Scientist: How does a small helical binder hold a surface that is greasy in one stretch and polar and charged in the next? That is the problem on this 1-acyl-sn-glycerol-3-phosphate acyltransferase from Bdellovibrionota.

The target is MMRSICTFLFKASGWTFKSDLPKDLRSFIFLGAPHTSNHDFVPAMAVATLMNRNTRFIIKDDWVKFPMSLIMKPAGAIGLDRKKLAEAGHASNTDVMAQLFKDYKELVLMIAPEGTRKATDAWKTGFYYIAQKAKVPIVLGYADFPKKIAGTGPVIYPTDFEKDMKQIMDFYRNITGKVPANFKLDSRYQ

The starting minibinder is MTKTEKDIKVDEFQDRLMKGFTKSMKKLHKEAKKNGVPEEEFLKKAKKAAIGFLLLLLYIIVKNP

Here is the predicted structure of the unmutated complex.
């Protein structure tokens, strides 16, 4: 229901879904940037639906807790309790997220690498190590608000962290989010 | 106020609405338990309230393009 509502709003608002993703690629990290506004929710949910894969996403805020969990978990939200995991001596969040790829036959895990909707020049790079550990590629997802285009970009097969991060930054350099001032490329890898 | 500043204010407003909604629903849950309302009955109504709240947030997005 929520995915259908967001897909309807996406199309009705004049957005276009673009994807050249190979049909047999069905397990990957789906990197979502720019993430600059609550307006990102509509195109993000539409892309997750239109890709026609088992797409799940990790969020740590009120969206995965009561009462919103009642609609967000059916939509694909997965909640992680970082504090509980650390207290119990479990593996890092990266290890837990990589294990999800063994728990599902096919899994697309959608991650926002910025860690916040505010501008930061130091991205969270856990998505890269999750991809390496799970032995899945990274697909660059995007939503370009002025162009009203959202979908999938390049597929990155992790080999060289610094080279791959530079390729990722090059892709996002010309994509504009809803609140451009809240988005910044990682200065370490440009 | 620039467009970017307006979008930030909309996001902050929605975040405040979410915190308020969450707090209110937690209070109603405690009261429902105190009054012996079956958990399944309460959660059914809570899901409808969450859908209504999501529609409000989406409406705010539509009205602030």
């Amino acid at each position: 229901m929520m995915r259908s509502i967001c897909t309807f709003l996406f199309k009705a608002s004049g957005w276009t879904f673009k994807s050249d993703l190979p049909k047999d690629l069905r397990s990957f990290i789906f990197l979502g940037a720019p993430h600059t506004s609550n307006h990102d929710f509509v195109p993000a949910m539409a892309v997750a639906t239109l890709m026609n894969r088992n797409t799940r996403f990790i969020i740590k805020d009120d969206w995965v807790k009561f009462p919103m969990s009642l609609i967000m978990k059916p939509a694909g939200a997965i909640g992680l309790d970082r504090k509980k995991l650390a207290e119990a001596g479990h593996a890092s969040n990266t290890d837990v997220m990589a294990q999800l790829f063994k728990d599902y036959k096919e899994l697309v895990l959608m991650i926002a690498p910025e860690g916040t909707r505010k501008a930061t020049d130091a991205w969270k790079t856990g998505f890269y190590y999750i991809a390496q550990k799970a032995k899945v590629p990274i697909v660059l997802g995007y939503a370009d608000f002025p162009k009203k285009i959202a979908g999938t970009g390049p597929v990155i097969y992790p080999t060289d962290f610094e080279k791959d991060m530079k390729q990722i930054m090059d892709f996002y350099r010309n994509i504009t989010g809803k609140v451009p001032a809240n988005f910044k490329l990682d200065s370490r890898y440009q | 106020m620039t467009k970017t500043e307006k979008d930030i204010k909309v996001d902050e407003f929605q975040d405040r609405l979410m915190k308020g909604f969450t707090k209110s629903m937690k209070k109603l849950h405690k009261e429902a338990k105190k009054n012996g309302v079956p958990e399944e009955e309460f959660l059914k109504k809570a899901k409808k309230a969450a859908i209504g709240f999501l529609l409000l947030l989406l409406y705010i997005i539509v009205k602030n393009p």

Colleague: Every structure and binding effect here is computed, not measured. The binder's first helix runs from the target's polar S37, N38 and R117 to its hydrophobic F66, P67 and M68. The second returns across mostly nonpolar ground.

Scientist: What's the binding outcome of T to D at position 4 with H to R at position 29?

Colleague: A predicted improvement, making this the current lead. D4 only grazes target V179, P180 and A181, as threonine did, and R29 keeps histidine's contact with target F66. Binder L43 newly reaches target L70. Aspartate often stabilizes the start of a helix, which might contribute.

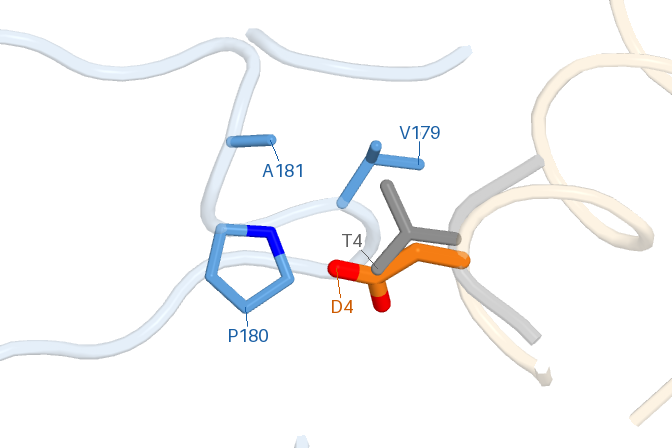
T to D at position 4 beside target V179, P180 and A181, with the old side chain gray, the new orange and target residues blue. Each close-up shows one of several predicted models, with close polar atoms joined by dashes; only those that persist from model to model count as bonds in the text.

Scientist: What happens with K to R at position 47 and L to M at position 57?

Colleague: Predicted binding improves, and both mutations join the current lead. R47 keeps target L70 but loses I71. M57 meets target W63, as leucine did; flexible methionine may fit that ring better.

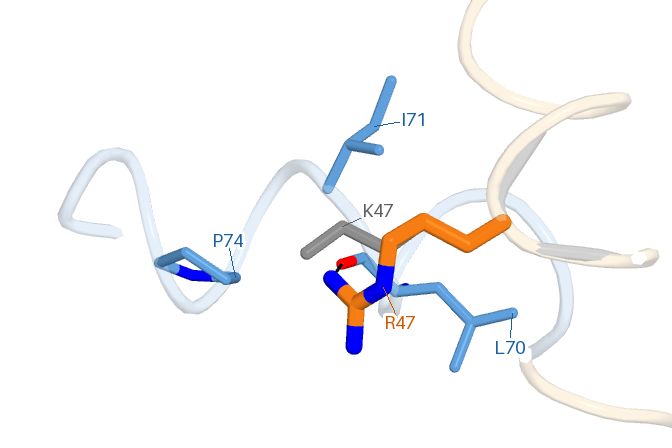
K to R at position 47, with target L70, I71 and P74.

Scientist: Is the mutant with F to L at position 13 and G to K at position 20 better than the current lead?

Colleague: No, it's predicted to be poorer. Neither position touches the target steadily, before or after. Yet binder I8 loses target V179, and binder D15 loses its hydrogen bond to target N38 and salt bridge to R117, suggesting an indirect effect on how the helix sits.

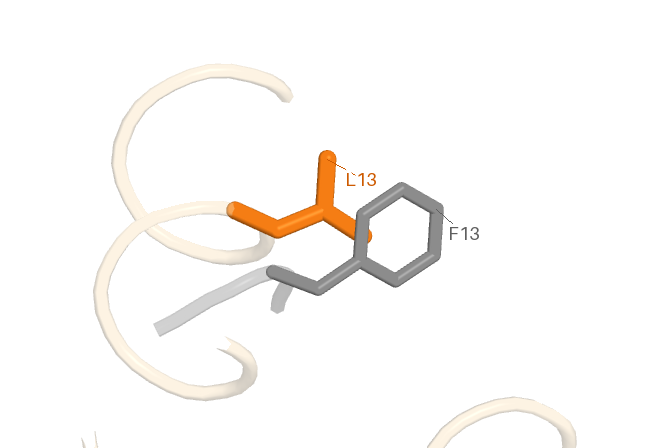
F to L at position 13, with no target residue close enough to draw.

Scientist: Could K to Y at position 3, A to F at position 46 and N to Q at position 64 cost some grip?

Colleague: Yes, the predicted grip loosens sharply, with no reliable placement of the binder. Previously K3 lay near target K178, A46 against target F66, and N64's backbone hydrogen-bonded to target H39. Phenylalanine may overfill alanine's space, but no mutation is isolated.

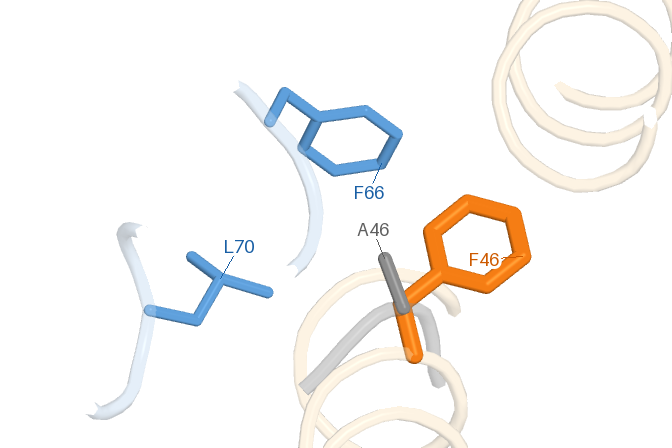
A to F at position 46, with target F66 and L70.

Scientist: What comes of M to E at position 18, I to V at position 61 and N to Q at position 64?

Colleague: A large predicted reduction, again without a trustworthy arrangement. M18 lay against target D62, W63 and M68, where glutamate would bring charge into a largely greasy patch beside another acid. I61 touched target H39 and V42, and valine is shorter. Q64 appears in both this mutant and the previous one, so it is also suspect.

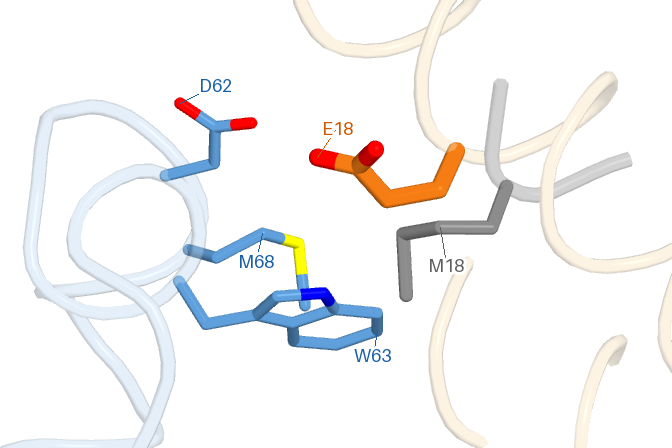
M to E at position 18, with target D62, W63 and M68.

Scientist: What happens on reverting R to H at position 29 and R to K at position 47?

Colleague: Predicted binding stays level, and the current lead stands. H29 still touches target F66, while K47 regains target I71 alongside L70. That suggests the earlier gains owe more to binder D4 and M57 than to the arginines.

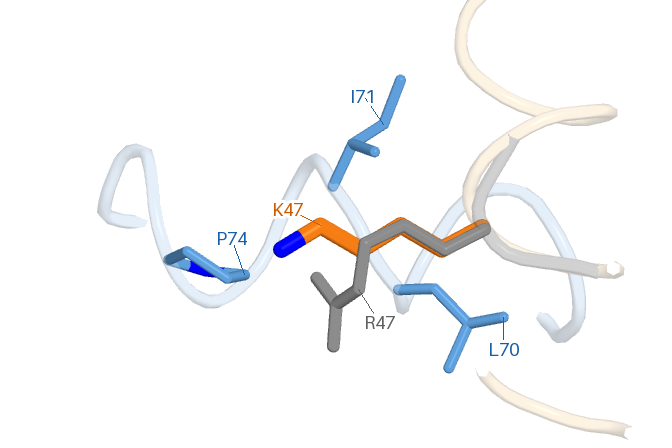
R to K at position 47, with target L70, I71 and P74.

Scientist: Do K to E at position 3 and R to M at position 29 make a better binder?

Colleague: No, a poorer one in the prediction. E3 removes a like-charge pairing with target K178 but forms no lasting contact, and M29 retains target F66. These contacts don't explain the decline.

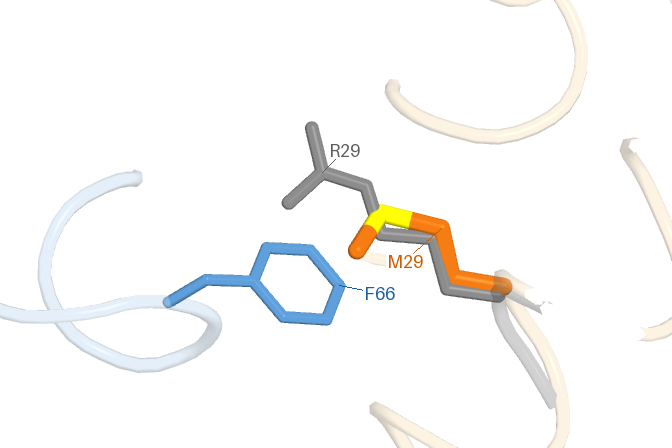
R to M at position 29, with target F66.

Scientist: Could D to S at position 11 and L to F at position 58 weaken the hold?

Colleague: Yes, the modelled hold weakens greatly. D11 hydrogen-bonded to target S37 and the backbone of N38, while L58 touched target L9. Neither replacement keeps a steady contact, perhaps because serine is too short and phenylalanine too bulky. Binder D4 also loses target V179, and binder D7 its salt bridge to target K178.

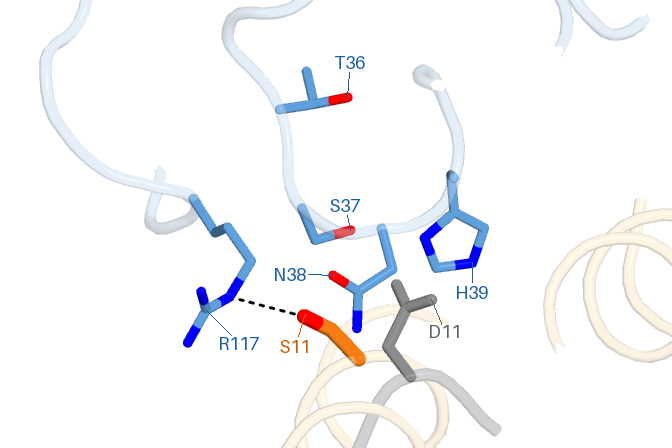
D to S at position 11, with target T36, S37, N38, H39 and R117.

Scientist: What's the outcome of V to Q at position 10, Q to N at position 14 and K to V at position 26?

Colleague: A predicted reduction, with the binder shifting position. Q10 loses valine's faint contact with target H39, while V26 keeps target F66. N14 loses glutamine's hydrogen bond to target N38, plausibly because it is one carbon shorter. Binder D4 and D7 again lose their partners.

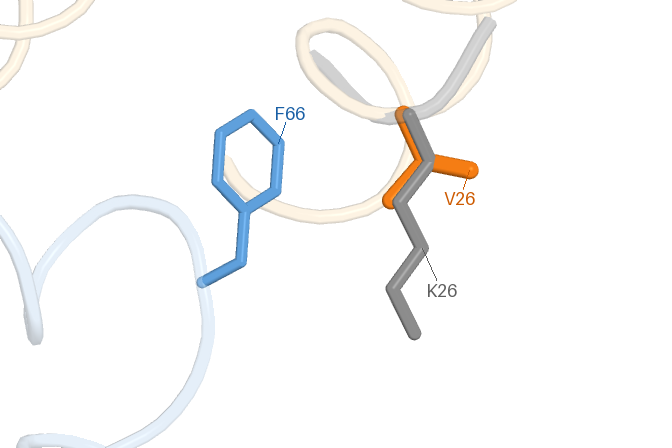
K to V at position 26 beside target F66, with the old binder laid onto the new pose.

Scientist: What happens with F to Y at position 53 and L to F at position 54?

Colleague: Predicted binding deteriorates. Y53 still meets target M68, but adds a hydroxyl to a greasy area. L54 nestled among target M2, F41, W63 and I71; F54 loses W63, so its rigid ring may fit less well.

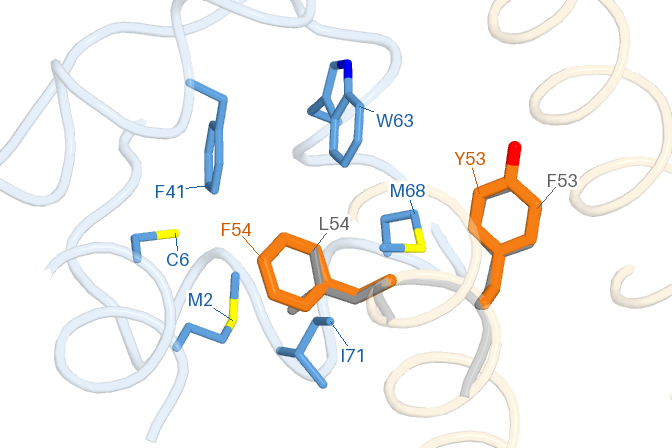
L to F at position 54 and F to Y at position 53, with target M2, F41, W63, M68 and I71.

Scientist: Is the mutant with K to R at position 26, F to H at position 53 and L to A at position 54 an improvement?

Colleague: No, it's expected to bind less well. R26 adds a hydrogen bond to target F66's backbone, and the more polar H53 stays against target M68. A54, however, keeps only target M2, probably leaving leucine's space underfilled.

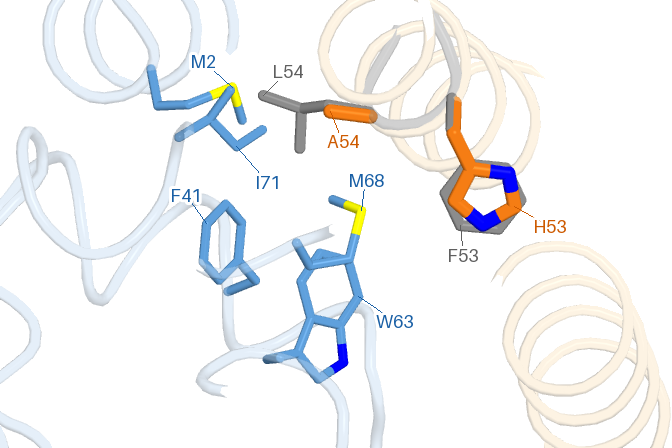
L to A at position 54 and F to H at position 53, with target M2, F41, W63, M68 and I71.

Scientist: Could F to W at position 21 and M to I at position 25 cost some grip?

Colleague: Yes, the computed grip loosens. W21 keeps target P67 and M68, and I25 keeps target F66 and P67. But binder L43, A46 and L54 lose target L70, F66 and F41 respectively. Despite new contacts elsewhere, the altered shapes may unseat the second helix.

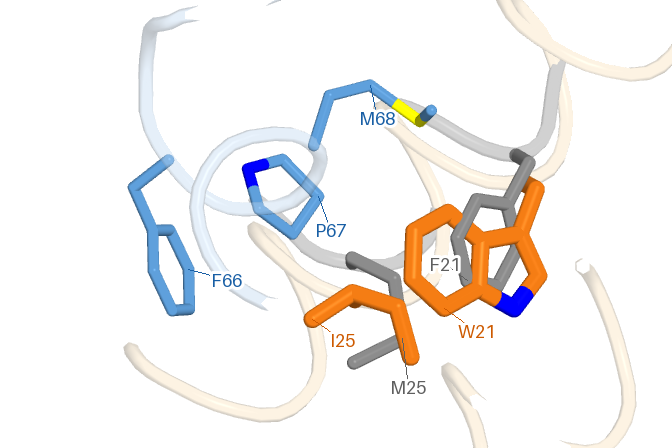
F to W at position 21 and M to I at position 25, with target F66, P67 and M68.

Scientist: What comes of Q to S at position 14, K to Y at position 26 and A to H at position 46?

Colleague: A large predicted reduction, leaving the binder's placement uncertain. Q14 hydrogen-bonded to target N38, while K26 and A46 both touched target F66. Serine may fall short, and the new rings may crowd F66.

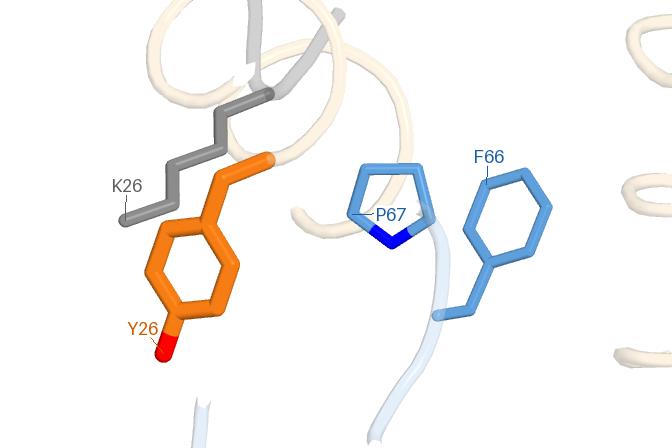
K to Y at position 26, with target F66 and P67.

Scientist: What happens with K to E at position 19, K to E at position 26 and L to Q at position 55?

Colleague: Predicted binding holds level, so nothing is carried forward. Positions 19 and 55 lose only glancing contacts with target D62 and I5. E26 still touches target F66, suggesting that this contact doesn't need a positive charge.

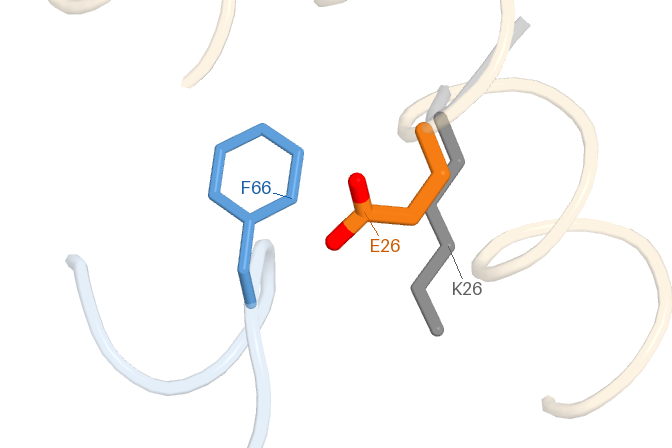
K to E at position 26, with target F66.

Scientist: Does combining T to M at position 22, R to E at position 29 and R to K at position 47 beat the current lead?

Colleague: No, they're predicted to be on par, so the current lead stays. M22 adds target K65 to P67, and K47 regains target I71. Meanwhile E29 merely brushes target F66, and binder M25 loses it. Gains and losses may cancel.

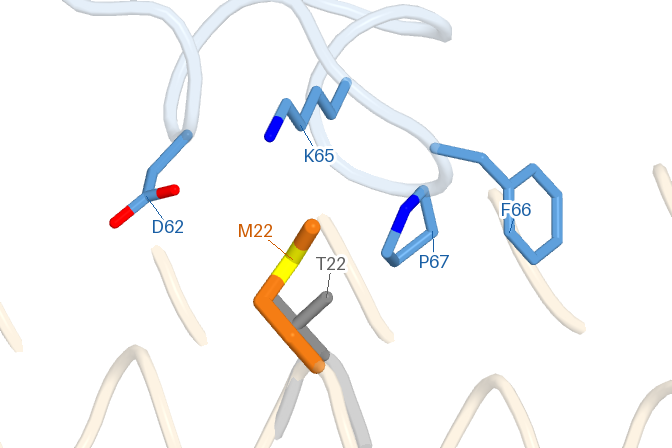
T to M at position 22, with target D62, K65, F66 and P67.

Scientist: Could D to A at position 7, M to W at position 25 and L to K at position 28 loosen the grip?

Colleague: No, the predicted grip tightens, and this becomes the current lead. A7 gives up the salt bridge to target K178. W25 loses target F66 but keeps P67, and proline often pairs well with aromatic rings. K28, like leucine, has no steady target contact. Binder T22 moves from target P67 to K65, and binder A50 gains target M68. No single mutation can take the credit.

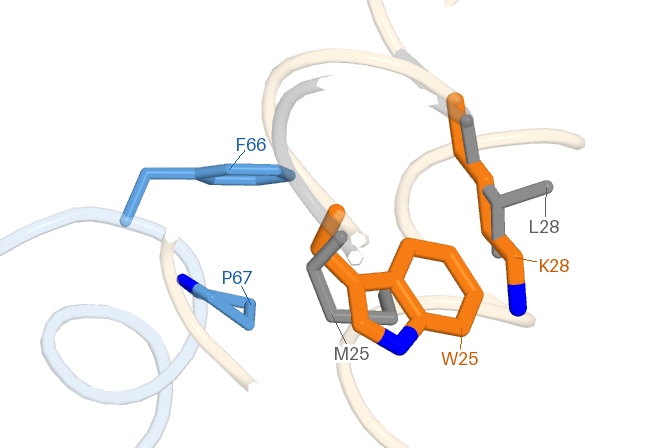
M to W at position 25 and L to K at position 28, with target F66 and P67.

Scientist: Which design is best overall?

Colleague: That last mutant, predicted to be far better than the start, with a confidently modelled interface. It carries D4, A7, W25, K28, R29, R47 and M57.

Its sequence is MTKDEKAIKVDEFQDRLMKGFTKSWKKKRKEAKKNGVPEEEFLKKARKAAIGFLLLMLYIIVKNP

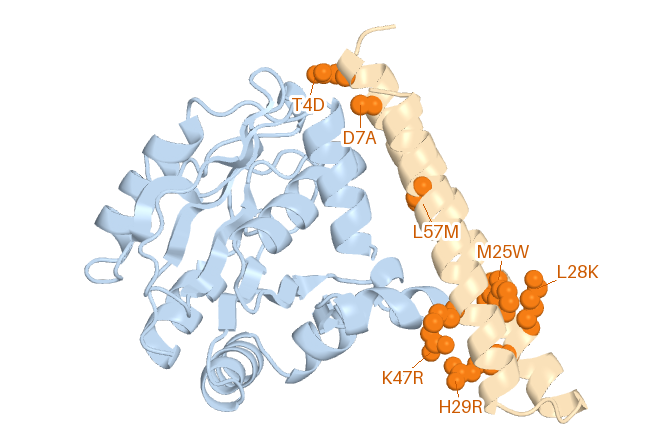
The whole final complex, target pale blue and binder pale orange, with side chains that differ from the start as orange spheres.

Scientist: So what does this target want from a binder?

Colleague: The predictions favor polar side chains that reach target S37, N38 and R117, supplied by binder D11, Q14 and D15. Against the target's hydrophobic stretch, they favor binder M18, F21, W25, F53 and M57, with small A46 beside target F66. Medium aliphatic side chains suit binder positions 54, 58 and 61, around target F41, L9 and V42. Charge looks negotiable at binder positions 26 and 29, and the salt bridge from position 7 dispensable.

With the caution that mutations came in groups, the predictions argue against shortening binder residues 11 or 14, or putting charge at 18, rings at 46, polar groups at 53 or glutamine at 64. At 54, they favor leucine over both the larger phenylalanine and the smaller alanine.